Substitutions in a helical minibinder against a bacterial Rieske domain-containing protein

The target is a bacterial Rieske domain-containing protein, or possibly one domain of it. The site considered here is built mainly from loops and strands, and mixes aromatic and aliphatic side chains with polar and charged ones.

The target sequence is: MKLHILFVISLFLMSGSCGKQNTHPVPYVPFNQSIDLNLPSYYALSGVGGFAYVIGGSRGIIVYRRSIDEFIAFDRHSPADPNAACDKPLYPDADNFLILKDSCSGATFSLYDGSPISGSQYGLMQYACNFNGNNIVTIYN

The starting binder, with 72 residues and two helices, is: WQQQQRRQRRKRMLQKVFRRNLQEFQMSSQKLKKFKKNSKGGNKKTRMKIQMMKKRLKRMRKNLKNMKKMIQ

Predicted structure:
């Protein structure tokens, strides 16, 4: 058996991650709810660039309208605070609401795509959004 | 490196969405101007609708400003 077989075996070992890298610091909480954009609580979502809170998930959900036909939703539980020790969940920065802040750790995240900006190796816990093209957004995981 | 190329792709995508959202802002601004021009009454319903449209436009403008900061 030749050196080429050892090389192939070595490549196999690089792919053998059994650590289940699906462990996100934010706990999974089942959620499935439709919201009506005509309701006063969700009126901010009737225009592009608006956001609103939805009760649910681990520490609440923030929903943001990225474009006329696209919504994105995240859990407000900071991945930098997995035990929810901070009294405040993630909230938009007063100067740039596309930056979500963890007031205790100082970690920041993008509301646009959920990616970490600073202070966290994990992005936000995301929920799926389905828009019926009219007034109904269904948010679920 | 691969990270540099991913950053460039995200920037190009954000620029495309920014231009689309700018067009939506401009159309919404024109709709408000037209609504104000065509409205004769100063009744409560008309004033409330104008205020809601103004709030929506203010939010859209701030979103564009913030998206511009995220691009660079």
């Amino acid at each position: 058996m030749k050196l080429h077989i050892l090389f192939v075996i070595s490549l196999f070992l690089m792919s053998g991650s059994c650590g289940k890298q699906n462990t996100h610091p934010v706990p999974y909480v089942p959620f499935n709810q439709s919201i009506d954009l005509n309701l006063p609580s969700y009126y901010a979502l009737s225009g592009v660039g608006g956001f609103a809170y939805v009760i649910g998930g681990s520490r609440g959900i923030i929903v943001y309208r990225r474009s006329i036909d696209e919504f994105i939703a995240f859990d407000r539980h900071s991945p930098a605070d997995p035990n929810a020790a901070c009294d405040k969940p993630l909230y938009p920065d007063a100067d740039n609401f596309l930056i979500l802040k963890d007031s205790c750790s100082g970690a920041t995240f993008s509301l646009y795509d959920g990616s970490p900006i600073s202070g966290s190796q994990y992005g936000l816990m995301q929920y799926a959004c389905n828009f019926n093209g009219n007034n109904i957004v269904t948010i679920y995981n | 490196w691969q990270q540099q190329q991913r950053r460039q792709r995200r920037k190009r995508m954000l620029q495309k969405v920014f231009r689309r959202n700018l067009q939506e802002f401009q159309m919404s601004s024109q709709k408000l101007k037209k609504f104000k021009k065509n409205s004769k009454g100063g009744n409560k319903k008309t004033r409330m609708k104008i205020q809601m449209m103004k709030k929506r436009l203010k939010r859209m403008r701030k979103n564009l400003k913030n998206m511009k900061k995220m691009i660079q």

None of these binders has been made or assayed, and all structures and effects on binding are predictions.

At the start, the binder's first helix sets L14 against target Y112, N21 against target V48 and R66, and E24 against target I68. Its second helix runs from target Y43 and A44, past V48 and Y64, to N96, F97 and L98. Each trial alters the parent sequence, the best binder so far, and is compared with it.

Trial 1 changes E to A at position 24 and N to T at position 66, which in terms of predicted binding is a large step backward. Alanine shortens the side chain that meets target I68, and β-branched threonine may not reproduce the asparagine's hydrogen bond to target N96. The variant cannot be placed reliably, and either substitution could be responsible.

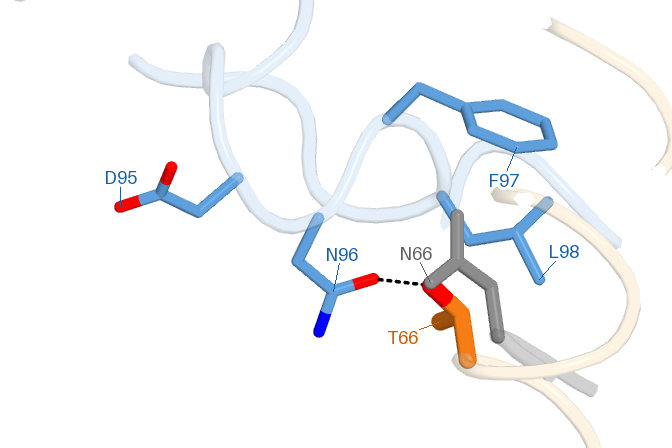
N to T at position 66 is shown near target N96, F97 and L98, with the old side chain gray, the new one orange and target residues blue. Only one of the repeated predictions is pictured each time, with dashes for its possible hydrogen bonds; the discussion ignores those that don't recur across predictions.

When R to F at both positions 56 and 59 is modeled in trial 2, the complex is greatly destabilized. The arginines lie against target G47 and A44, respectively. Rigid rings may fit these small residues less well than flexible chains do, although no dependable structure emerges to show it.

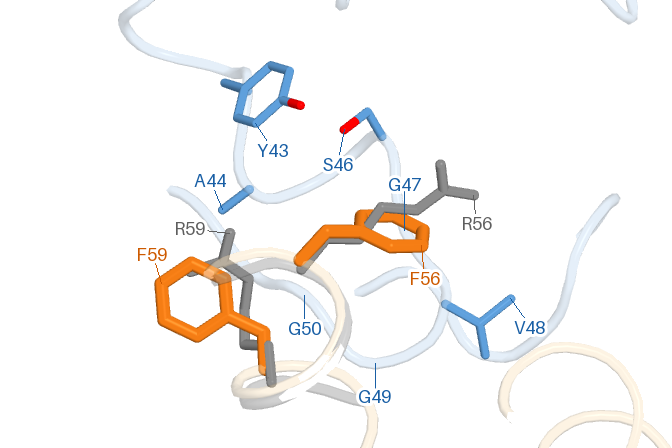
R to F at positions 56 and 59 is overlaid on the parent's pose, near target A44 and G47.

Following M to Y at position 60 and N to S at position 63 in trial 3, the binder is expected to bind far more weakly. In the parent sequence, M60 touches target V48, while N63 sits among target G49, Y64 and F97 and hydrogen-bonds to Y64. The new placement is uncertain, but tyrosine may be too bulky or serine too short.

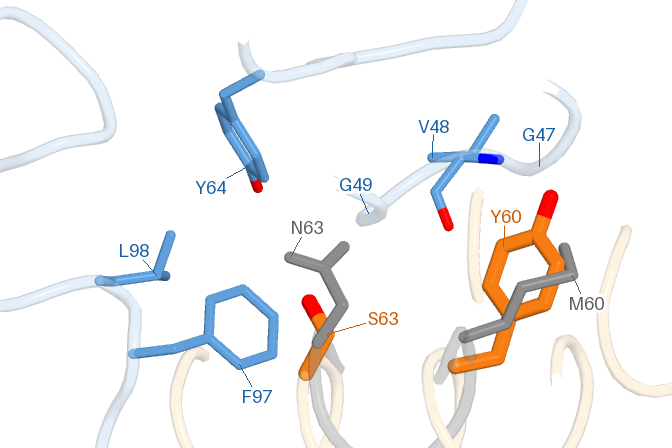
M to Y at position 60 and N to S at position 63 are overlaid on the parent's pose, near target V48 and Y64.

Trial 4, M to F at position 13 with R to I at position 59, is a step backward in predicted binding. The phenylalanine engages target L98 and Y112, where methionine only grazed Y112, and the isoleucine adds target S46 and G47 to the existing A44 contact. However, the binder shifts, gaining contacts with target L98 and I99 while its L14 leaves target Y112, its R56 leaves target G47, and its N21 loses a hydrogen bond to the backbone of target R66. The new packing apparently does not repay these losses.

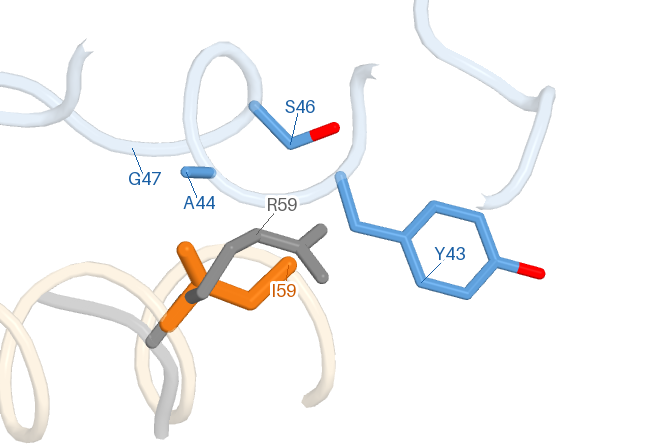
R to I at position 59 appears near target A44, S46 and G47, with the parent overlaid on the new pose.

When N to H at position 63 is modeled alone in trial 5, the complex is severely destabilized, leaving no trustworthy arrangement. Histidine can form hydrogen bonds, but its ring probably cannot match the fit of the smaller amide between target G49, Y64 and F97.

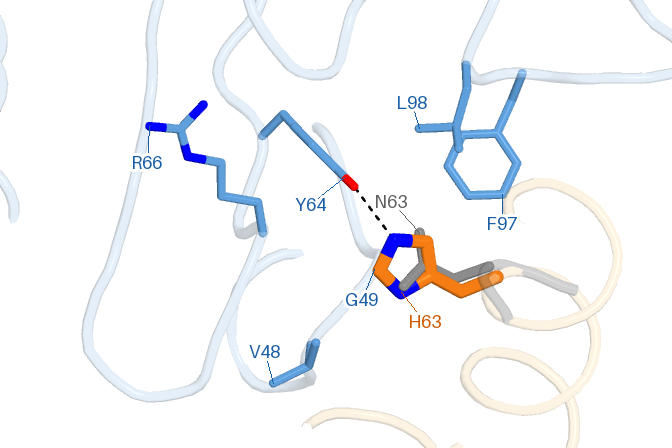
N to H at position 63 is shown with target G49, Y64 and F97.

Following R to Q at position 7 in trial 6, the binder is predicted to bind more strongly. The substitution removes a positive charge from a very basic first helix, but neither residue touches the target consistently, so contacts do not explain the gain. This variant becomes the parent sequence.

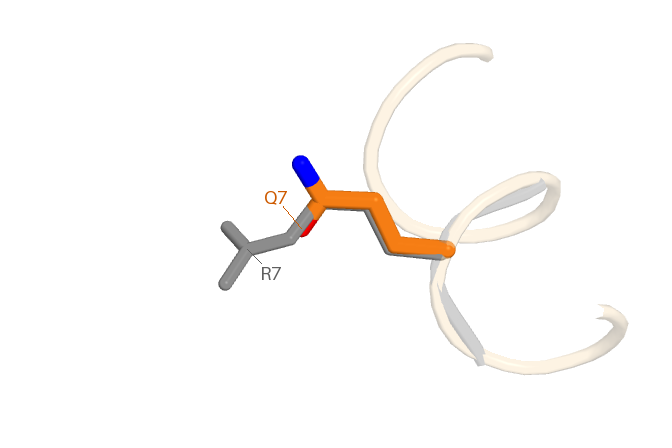
R to Q at position 7 is shown, with no target residue near enough to draw.

Trial 7 combines R to S at position 56 with R to V at position 59, a major setback for computed binding. Serine trades arginine's packing against target S46 and G47 for a hydrogen bond to the S46 backbone, and valine touches target Y43, S46 and G47 as well as A44. These contacts belong to a different pose, so they need not represent additions to the original interface.

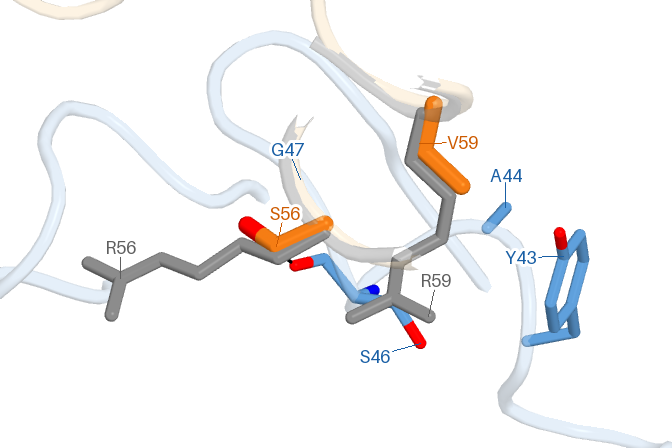
R to S at position 56 and R to V at position 59 appear near target A44 and S46, with the parent overlaid on the new pose.

When trial 8 models L to I at position 14 and N to V at position 21, the complex is strongly destabilized and its geometry becomes uncertain. Isoleucine preserves the hydrophobic character facing target Y112. Valine, however, has no side-chain group to hydrogen-bond with the backbone of target R66, which makes it the likelier cause.

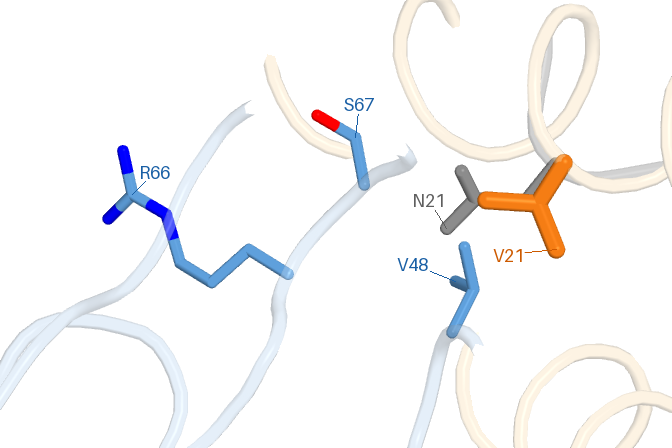
N to V at position 21 is overlaid on the parent's pose, near target V48 and R66.

Following K to R at position 62 and N to H at position 63 in trial 9, predicted binding is far weaker, with no reliable placement. The parent's K62 rests against target F97, and arginine keeps its charge. Since the histidine was damaging alone, it probably accounts for much of this result.

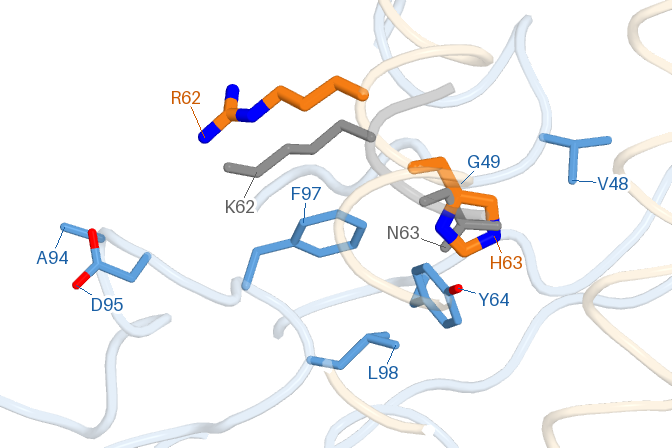
K to R at position 62 and N to H at position 63 are shown with target Y64, D95 and F97.

Trial 10, N to L at position 21 with R to D at position 59, is a long step backward in modeled binding. Leucine resembles asparagine in size but cannot keep its hydrogen bond to target R66, while aspartate reverses the charge beside target A44. The new contacts cannot be assigned, and the effects cannot be separated.

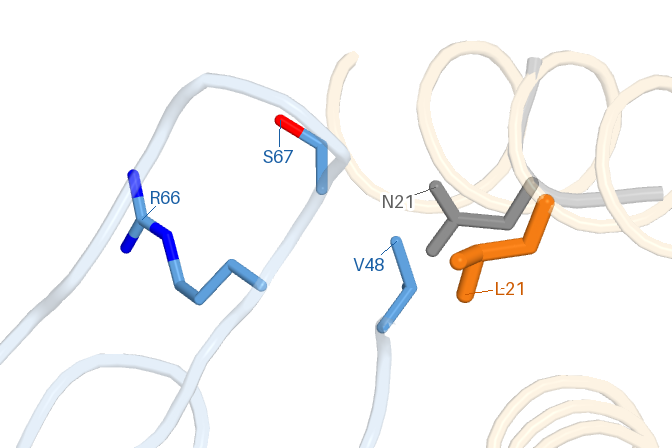
N to L at position 21 is overlaid on the parent's pose, near target V48, R66 and S67.

When L to I at position 14 and M to R at position 52 are modeled in trial 11, the complex is stabilized. Isoleucine keeps the contact with target Y112, whereas arginine gives up methionine's contact with target Y43 and finds no steady partner. The contacts leave the gain unexplained, but the tolerance of isoleucine further implicates the valine in trial 8. Both substitutions enter the parent sequence.

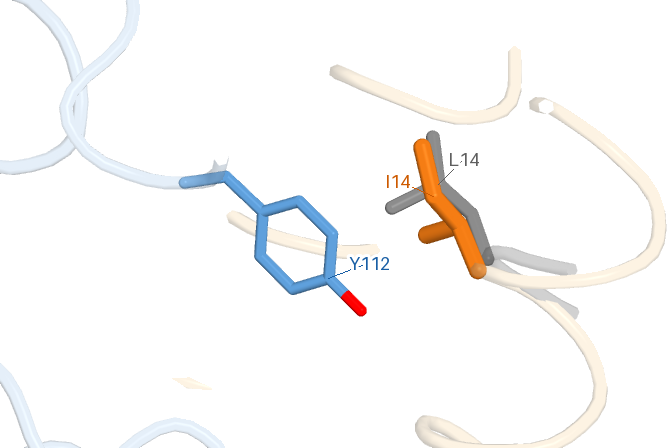
L to I at position 14 is shown beside target Y112.

Following N to R at position 21 in trial 12, the binder is expected to bind much more weakly, and its position is unresolved. Arginine can donate hydrogen bonds but is probably too long to replace asparagine between target V48 and the R66 backbone. Together with the valine and leucine variants, this suggests that both size and polarity matter here.

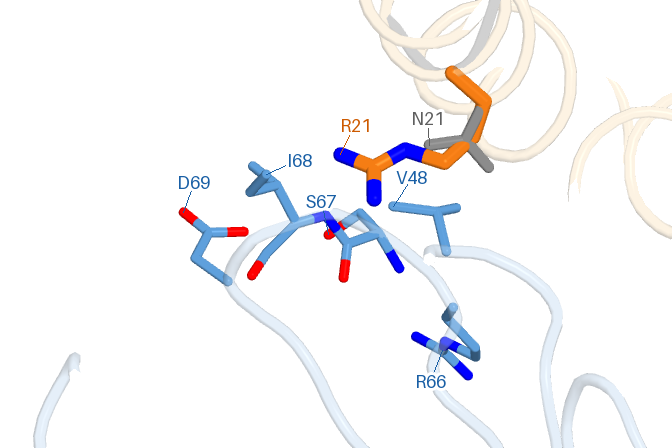
N to R at position 21 is overlaid on the parent's pose, near target V48, R66 and D69.

Trial 13, K to R at position 69, is neither a gain nor a loss in predicted binding. Lysine only brushes target N96, whereas arginine lies against it and forms a salt bridge with target D95. Binder R52 also reaches target Y43. The salt bridge may barely repay the cost of displacing water, and the substitution is not kept.

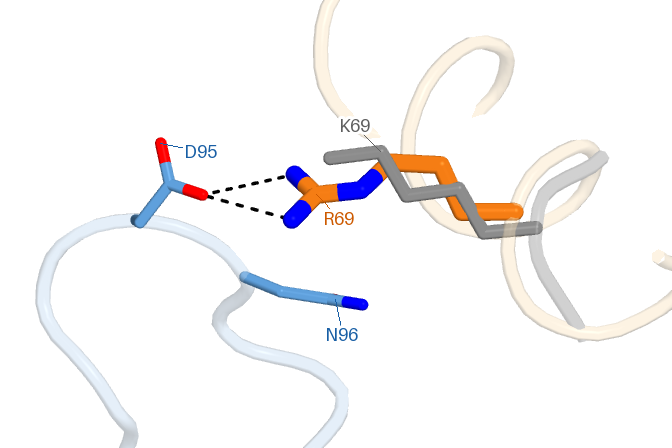
K to R at position 69 is shown with target D95 and N96.

When R to Y at position 10 is modeled in trial 14, the complex is greatly destabilized, with no well-defined binding mode. The parent's R10 forms a salt bridge with target D113, which neutral tyrosine cannot replace. This charge pair seems to matter more than the one in trial 13, although the ring's bulk could also contribute.

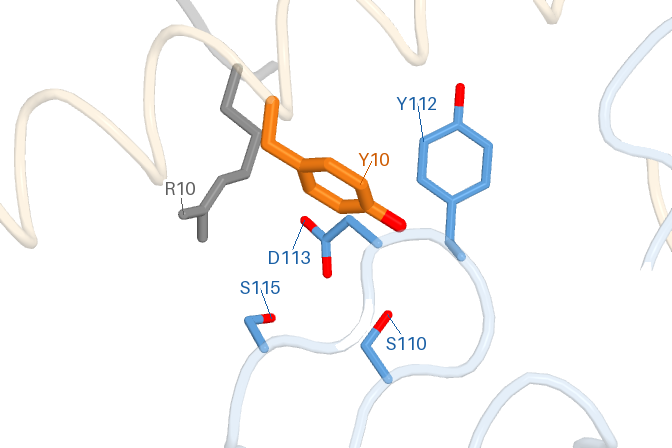
R to Y at position 10 is overlaid on the parent's pose, near target Y112 and D113.

Following M to Q at position 60 and N to L at position 66 in trial 15, the binder is predicted to bind more strongly. Glutamine retains the contact with target V48. Leucine gives up the hydrogen bond to target N96 but packs against target F97 as well as N96 and L98, and binder M70 now reaches target Y112. A nonpolar, helix-favoring residue plausibly suits this patch, though neither substitution is tested alone. Both are carried forward.

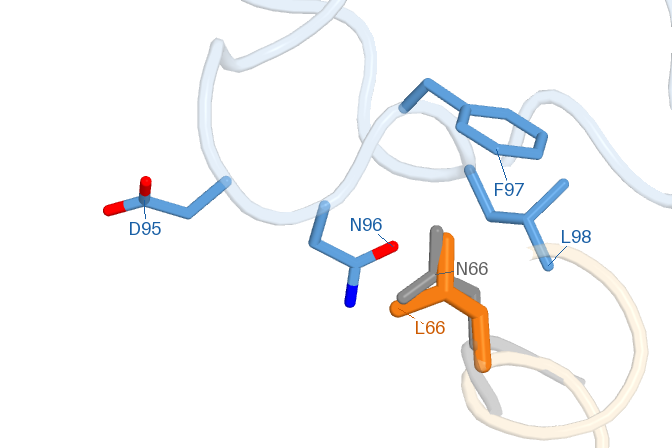
N to L at position 66 is shown with target N96, F97 and L98.

Trial 16, R to W at position 52 with R to L at position 56, leaves computed binding about level with the parent sequence. Tryptophan reaches target S46 where arginine had no steady partner, but leucine only skims target S46, G47 and their neighbors, loosening the packing that binder R56 provided. The effects may cancel, and neither substitution is kept.

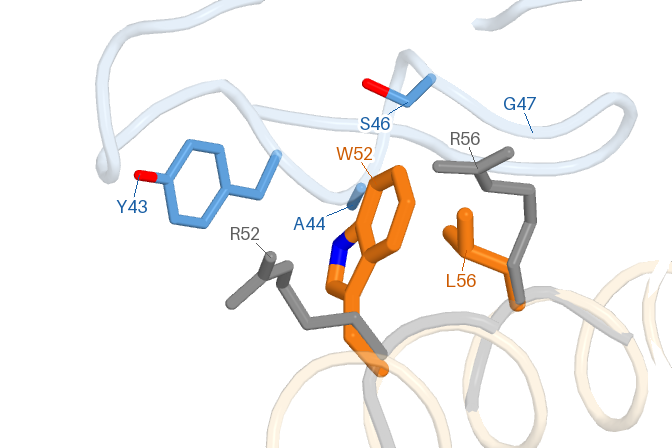
R to W at position 52 and R to L at position 56 are shown near target S46 and G47.

When V to T at position 17 and R to S at position 56 are modeled in trial 17, the complex is essentially unaffected. Threonine, like valine, makes only glancing contact with target R66, S67 and Y112, and serine loses most of arginine's contact with target S46 and G47. This tolerance points to position 59 as the difficulty in trial 7, although the backgrounds differ. The parent sequence stands.

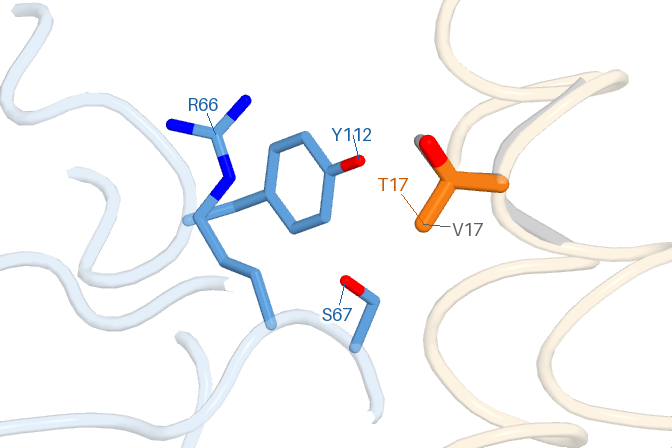
V to T at position 17 is shown near target R66, S67 and Y112.

The best design is therefore that of trial 15, which is predicted to bind far better than the start. It carries R to Q at position 7, L to I at position 14, M to R at position 52, M to Q at position 60 and N to L at position 66.

Its sequence is: WQQQQRQQRRKRMIQKVFRRNLQEFQMSSQKLKKFKKNSKGGNKKTRMKIQRMKKRLKRQRKNLKLMKKMIQ

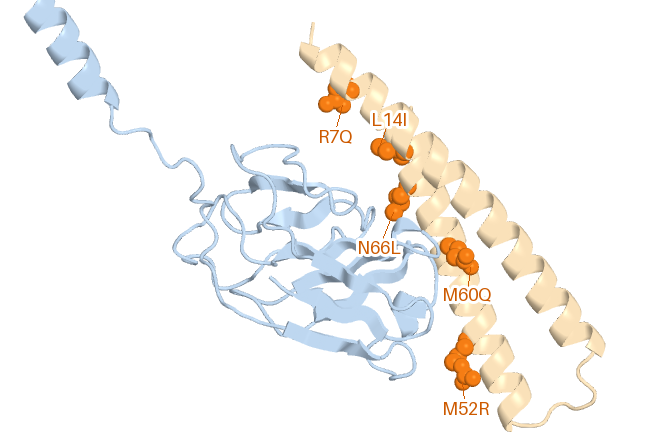
The whole final complex is shown with the target pale blue, the binder pale orange and the side chains that differ from the start as orange spheres.

Against this target, the predictions favor precisely fitted polar contacts flanked by nonpolar packing. The clearest requirements in the binder are arginine at position 10 for target D113, asparagine at 21 for the backbone of target R66, and asparagine at 63 for target Y64. The favored design also sets the hydrophobic I14, M67 and M70 against target Y112, L66 against target F97 and L98, and the unbranched Q60 against target V48. Binder R20 pairs with target D69, E24 meets target I68, and K62 engages target F97 and the D95 backbone, though their individual contributions are untested.

The predictions argue against replacing binder R10, N21 or N63, and suggest keeping R59, since every variant lacking it fares worse, albeit always alongside another substitution. Binder positions 17, 52, 56 and 69 appear more permissive. Added contacts do not in themselves improve predicted binding, and are best avoided when they displace the binder from its established pose.